# Redesigning an antibody Fv against a UPF0235 protein

The target was UPF0235 protein KDK74_05485 from Opitutaceae: MNSCLITIKAVPNAARSEIIGWMGDVLKVRLKAPPVDGKANAELCRFLAATLGLPKSAVTLATGGSSREKRVRIEDLTLDEVHRQITRP

The starting antibody Fv, numbered sequentially along each chain: VH: EVQLQQSGAELVRPGALVKLSCKASGFTDTDYQIHWVKQRPEQGLELIGWIVMEFRYPIYDPKFQDKASITADTSSNTAYLQLSSLTSEDTAVYYCARRTPKGINYWGQGTTLTVSS VL: DIKMTQSPSSMSASLGESVTITCKASRDISKKLSWYQQKPWKSPKTLIYYANNLQDGVPSRFSGSGSGQDYSLTISSLESDDTATYYCLQSSEVPWTFGSGTKLELK

This is the structural model for those sequences.
Amino acid sequence: MNSCLITIKAVPNAARSEIIGWMGDVLKVRLKAPPVDGKANAELCRFLAATLGLPKSAVTLATGGSSREKRVRIEDLTLDEVHRQITRP
Amino acid sequence: EVQLQQSGAELVRPGALVKLSCKASGFTDTDYQIHWVKQRPEQGLELIGWIVMEFRYPIYDPKFQDKASITADTSSNTAYLQLSSLTSEDTAVYYCARRTPKGINYWGQGTTLTVSS
Amino acid sequence: DIKMTQSPSSMSASLGESVTITCKASRDISKKLSWYQQKPWKSPKTLIYYANNLQDGVPSRFSGSGSGQDYSLTISSLESDDTATYYCLQSSEVPWTFGSGTKLELK
């Protein structure tokens, strides 16, 4: 099985969850969730799984639970595959 | 029973704008995408893009980014495909399809769009 | 963009035979490939997802195989209802791209 770790720069308290874009290998994401009680972390994982068309369990937080810079583990995709699924504008 | 019901055929003039709809009903899960696919005779199938219904977040084939706008109304489980600046190249059948983590599992019946001067 | 080369473009076969349709991707797509059946004037119907998983309600005489760049759809024990055009789709890279199709006709 292929998997990867992806670095996320997260912006909580947004009007809606959306991908802002790539900064090198760092994905910038807005999240419709407050940065409390793991809500932003849960929203991030749900949003990425839905966007990539993966099961909810395939996207988990690896590090950075209390930080705006987070590492997320994505199962069944390499980093290159994630880049190719999420094209830059 | 899961169904994708698409809006009716459209006959429009060049330069116009059209909004096609795809209503999903009878499903029991919420983590799905609605994909829009264009089919012209002799050209086969082309993906336009998709929308993550729960989040109303669209993803486009770059070739369609200036042509298409994909939106959703989650309260009515309806996805929309808006096509602008229509030309004869936009004459096609447009399908919506529902994707879950297990893949695309349902297709709508298609909407025929005819762009005629 | 990933180019999908689908072969053959058309074929004829007899009832009860087995046929194999192939798709070759221009890059490794890691089994992110699906197969569709489309009858004239009808919407596509999903047969196979993730290279070798049979969609619910599809007869087991349809099977998919392959990895990397090379994928196959096999239809065993052909029935007259199998007259259709078959397409592959890669979902490894946006834009997702279809093969050009294989028209299958039963004698």

Every structure and outcome here came from a predictive model, and none was checked by experiment.

## The CDR3 loops and light CDR1

Let's begin with heavy R99L + light S91R, one change in each CDR3. Predicted binding was sharply reduced. Heavy R99 had only grazed target L52 and G53, and leucine grazed G53 alone. Light R91 kept serine's backbone hydrogen bond to target Q85, but elsewhere some heavy-chain packing on target T51 and L54 disappeared. These modest differences hardly explained so large a loss.

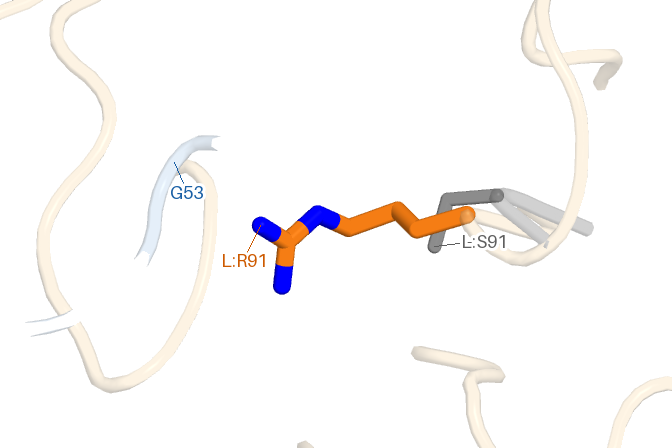
Light S91R near target G53, with the old side chain in gray, the new one in orange and the target in blue. Dashes in these pictures mark polar contacts in a single prediction; the text goes by what most predictions agree on, which may be fewer bonds.

Again from the starting design, light R27D + V94L gave a predicted loss. In CDR1, aspartate removed a positive charge beside target R84 but found no steady partner. In CDR3, valine had made a backbone hydrogen bond with R84 and rested against target Q85 and T87, whereas leucine kept only Q85. The pose also shifted, bringing like charges together elsewhere.

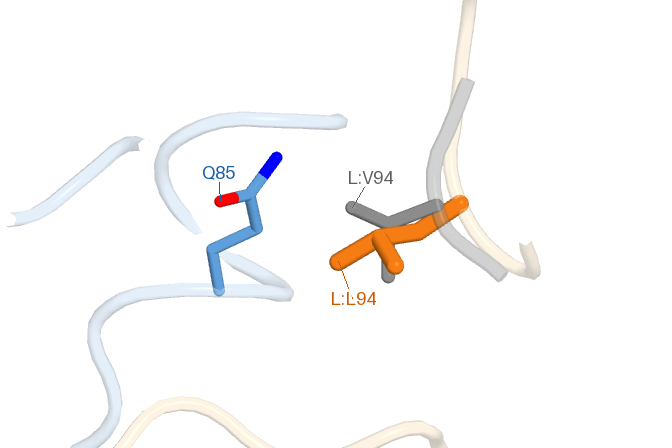
Light V94L beside target Q85, with the old binder superimposed on the new pose.

The next step, heavy P101T + light S30N, improved predicted binding and became the current lead. Threonine in heavy CDR3 lay against target L54 and P55 as proline had, and asparagine in light CDR1 preserved the hydrogen bond to target E81. The new hydrogen bonds appeared nearby, from heavy R99 to the backbone of target L52 and from the backbone of light D28 to target R84. Perhaps the loops had settled differently.

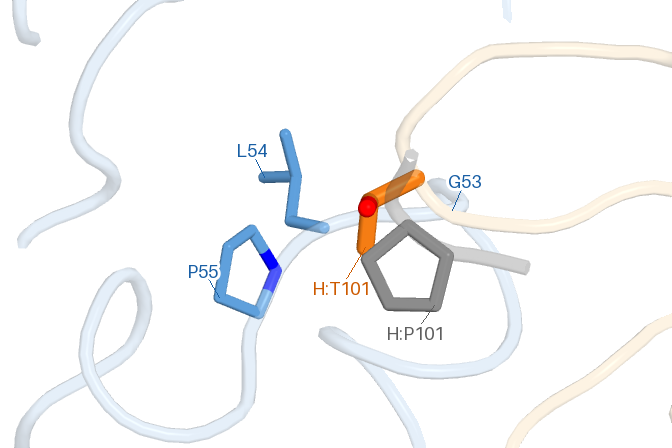
Heavy P101T with target G53, L54 and P55.

## Heavy CDR2 and light CDR3

Heavy F55L + light S92E was predicted to be severely damaging. Heavy F55, in CDR2, had nestled against target E43, R46, F47 and A50 on a helix, while light S92, in CDR3, had skimmed target E81, R84 and Q85. The variant could not be placed reliably, so we can only speculate that it missed the ring or suffered from an acid near E81.

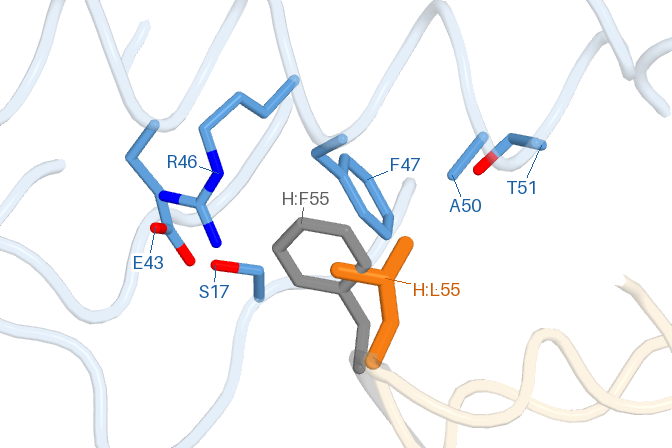
Heavy F55L, overlaid on the earlier pose, among target E43, R46, F47 and A50.

Heavy Y57H + T101Q with light S91N + V94L brought a large predicted loss. The pose moved, and histidine in heavy CDR2 traded tyrosine's contacts with target E18 and F47 for T51 and P89. Heavy Q101 reached the backbone of target K56 but left L54. Light N91 lost the hydrogen bond to target Q85, and light L94 again lacked valine's bond to target R84.

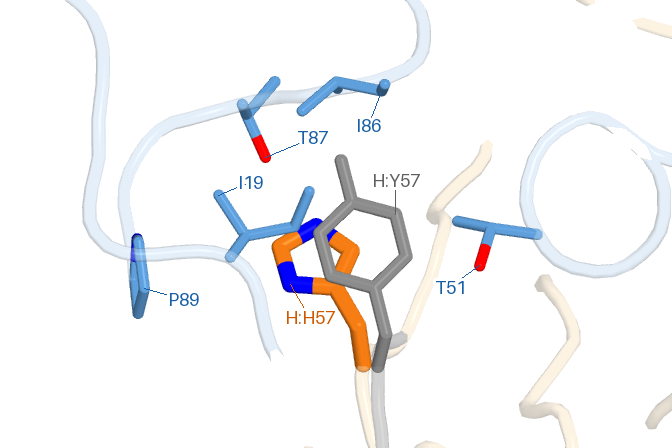
Heavy Y57H near target I19, T51 and P89, with the old binder superimposed on the new pose.

With heavy T101P and light N30S + K31G + V94I, the design was expected to be a weaker binder. Notice that two of these changes undid the earlier gain, and the hydrogen bonds from heavy R99 and light D28 vanished again. Light position 31 had no steady contact either way. Light I94 retained the backbone bond to target R84 but lost touch with T87.

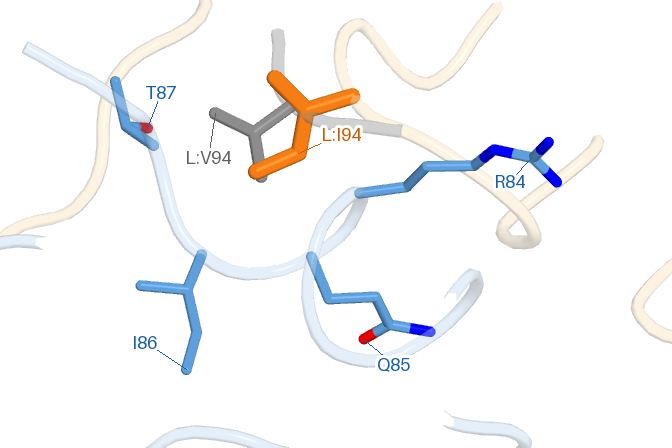
Light V94I alongside target R84, Q85, I86 and T87.

## Heavy CDR1 and CDR2 along the target helix

Then came heavy T28S + D31Y + R56E with light N53K, a predicted gain that became the current lead. In CDR1, heavy D31 had merely brushed target L54 and K56. Tyrosine lay against target A49, A50 and K56 and hydrogen-bonded to the backbone of A49, A50 and L54. A ring tipped with a hydroxyl suits the end of a helix, where backbone carbonyls are often exposed. The other changed residues had little or no contact, making tyrosine the likeliest contributor, though it was never tested alone.

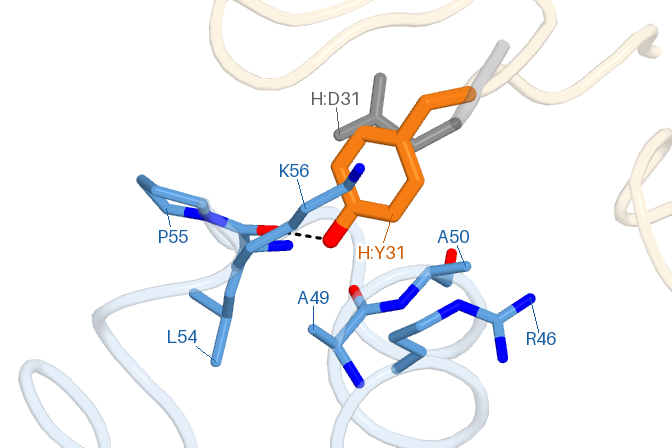
Heavy D31Y with target A49, A50, L54 and K56.

Predicted binding fell steeply with heavy Y31D + F55Y. Back as aspartate, heavy position 31 lost its whole network of contacts. Heavy Y55 stayed on the helix and hydrogen-bonded to target R46, but heavy Y57 slipped off target F47. This supported a role for heavy Y31 without isolating it.

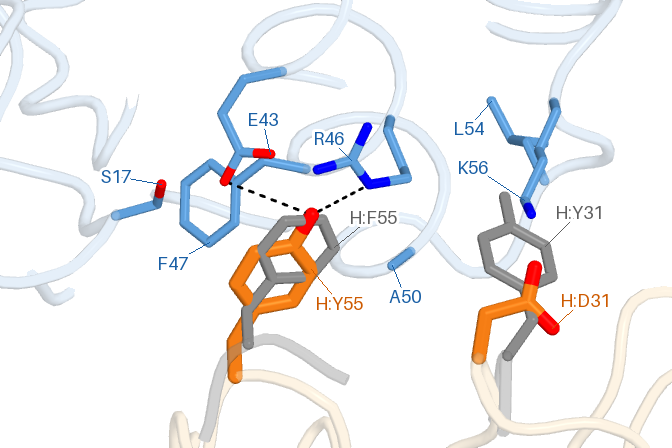
Heavy Y31D + F55Y amid target R46, F47, A50, L54 and K56.

What about heavy F55Y + Y57W? It was predicted to be damaging. Both larger rings kept the old partners, with tyrosine adding target S17 and tryptophan adding target P89. The contacts did not explain this result: touching more of the target was no guarantee of a gain.

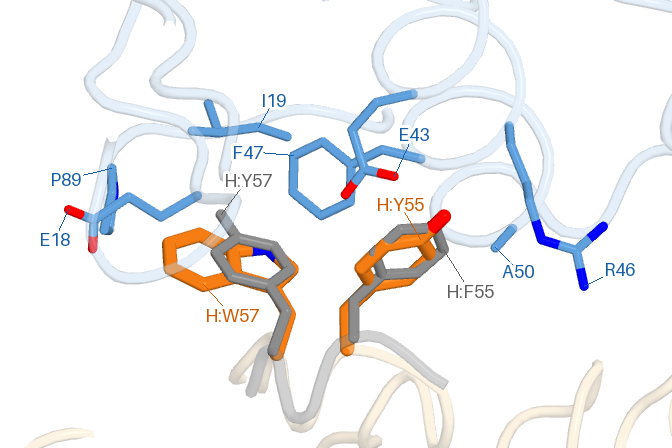
Heavy F55Y + Y57W facing target E18, I19, R46, F47 and P89.

Heavy V52L + G103A was predicted to be advantageous and was carried forward as the current lead. In CDR2, valine had covered target A50 and T51, and the longer leucine also reached F47. Heavy Q33 gave up its hydrogen bond to T51, and heavy position 103, in CDR3, made no steady contact before or after. Fuller hydrophobic packing was a plausible reason, although alanine might also have steadied its loop.

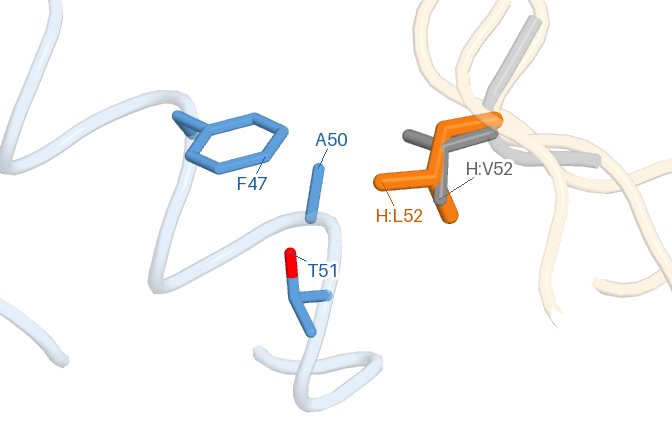
Heavy V52L against target F47, A50 and T51.

## Heavy CDR2 and light CDR1

Heavy L52M with light R27K + D28Y + S92G reduced predicted binding. Methionine held on to target A50 but let go of F47 and T51, suggesting that its flexible chain fitted less snugly than leucine. Light K27 only skimmed target R84, light Y28 kept the backbone bond to it, and light G92 exchanged serine's hydrogen bond with R84 for a backbone bond to Q85.

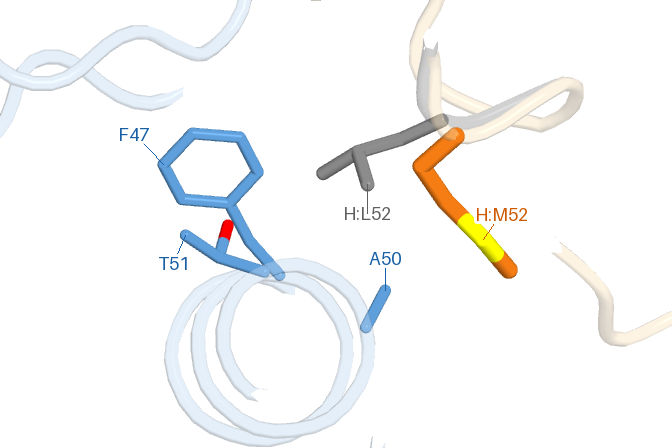
Heavy L52M beside target F47, A50 and T51.

A large predicted loss followed heavy L52I + E54Q with light K32F + S92W. Isoleucine did not reach target F47, and two salt bridges disappeared: heavy E54 with target R46, and light K32 with target E81. Heavy Y31 also lost its hydrogen bonds. The new light-chain rings did settle around target E81, R84 and Q85, but apparently could not compensate.

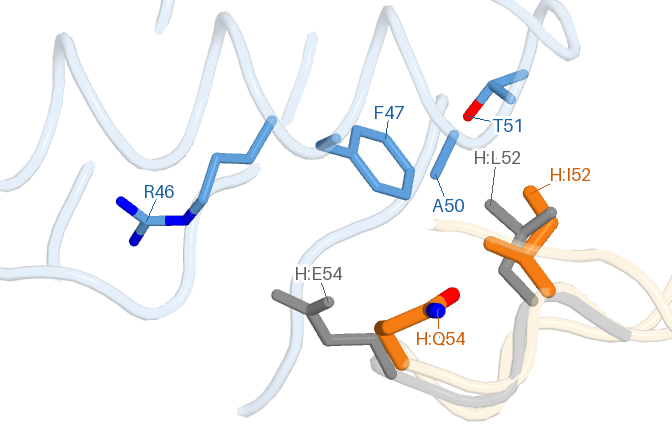
Heavy L52I + E54Q near target R46, F47, A50 and T51.

Heavy E54Y + F55H + Y57F with light K32R was expected to make a much weaker binder. No dependable pose emerged. The changes removed the acid that had paired with target R46, altered both rings beside target F47, and replaced the lysine facing target E81. Any of these could have mattered.

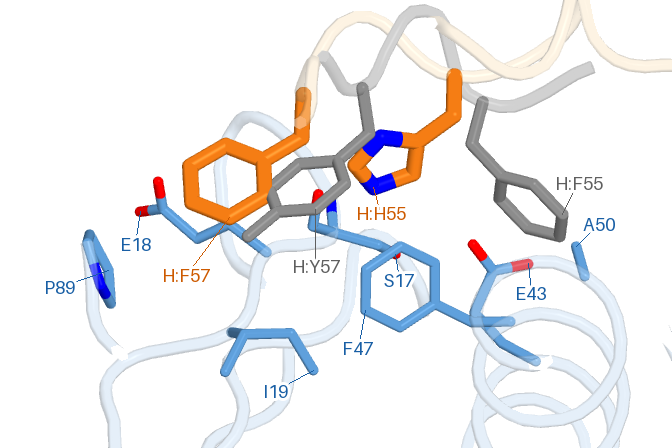
Heavy F55H + Y57F, overlaid on the earlier pose, near target E18, I19, F47 and A50.

For heavy F55L + Y57R, predicted binding was greatly reduced. In the current lead, both rings touched target F47, and heavy Y57 also lay along the target strand at E18 and I19, hydrogen-bonding to the I19 backbone. Without them the pose was uncertain, possibly because neither leucine nor arginine could supply the same broad nonpolar face.

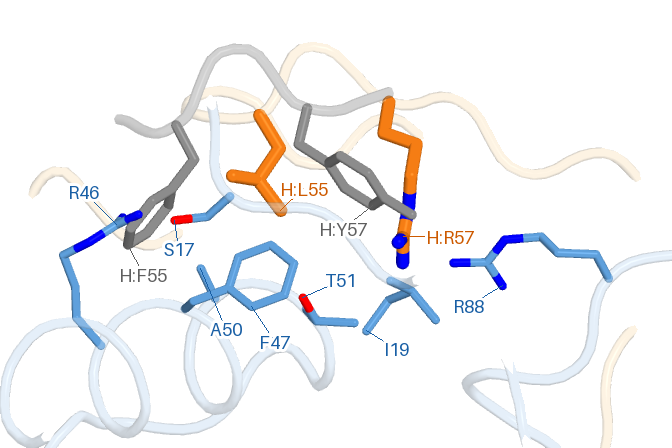
Heavy F55L + Y57R with target I19, R46, F47 and A50.

Heavy Y57L + light D28V was predicted to be highly damaging. Leucine still touched target F47 but lost the strand, while heavy L52 came away from F47 and heavy F55 from target E43. Light V28 no longer made the backbone bond to target R84. The tyrosine may have helped position its neighbours, though both chains lost contacts.

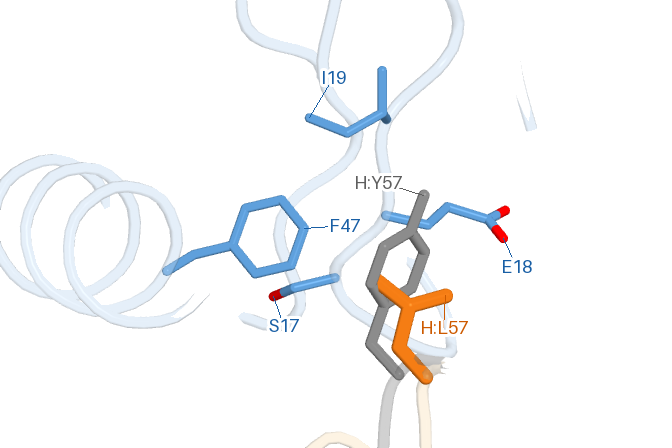
Heavy Y57L near target S17, E18, I19 and F47.

## The whole interface

The best design carried heavy T28S + D31Y + V52L + R56E + P101T + G103A and light S30N + N53K. It was expected to be a much stronger binder than the starting Fv, and its interface was predicted with confidence.

Its sequence was: VH: EVQLQQSGAELVRPGALVKLSCKASGFSDTYYQIHWVKQRPEQGLELIGWILMEFEYPIYDPKFQDKASITADTSSNTAYLQLSSLTSEDTAVYYCARRTTKAINYWGQGTTLTVSS VL: DIKMTQSPSSMSASLGESVTITCKASRDINKKLSWYQQKPWKSPKTLIYYANKLQDGVPSRFSGSGSGQDYSLTISSLESDDTATYYCLQSSEVPWTFGSGTKLELK

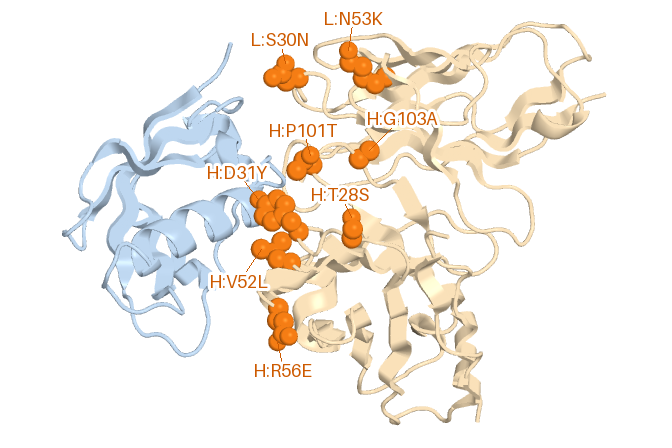
The final complex, with the target in pale blue, the binder in pale orange and side chains that differ from the start as orange spheres.

So what did this target want? The predictions favored a hydrophobic and aromatic cluster around target F47 and A50. That meant leucine at heavy 52 to reach F47, phenylalanine at heavy 55 against the helix, and tyrosine at heavy 57 to span helix and strand. Tyrosine at heavy 31 added packing and hydrogen bonds at the helix end, while threonine at heavy 101 rested on the following loop.

Around that cluster, they favored complementary polar groups: an acid at heavy 54 for target R46, asparagine and lysine at light 30 and 32 for target E81, and valine at light 94, whose backbone bonded to target R84. Light E93, which was never varied, formed a salt bridge with R84.

As for what to avoid, every step that replaced heavy F55, heavy Y57 or light V94 gave a predicted loss, even with similar side chains. So did those that removed the heavy E54 charge or exchanged heavy L52 for methionine or isoleucine. Because changes always came in groups, take these as inferred preferences: keep the rings and salt bridges, and judge a new contact by what it displaces.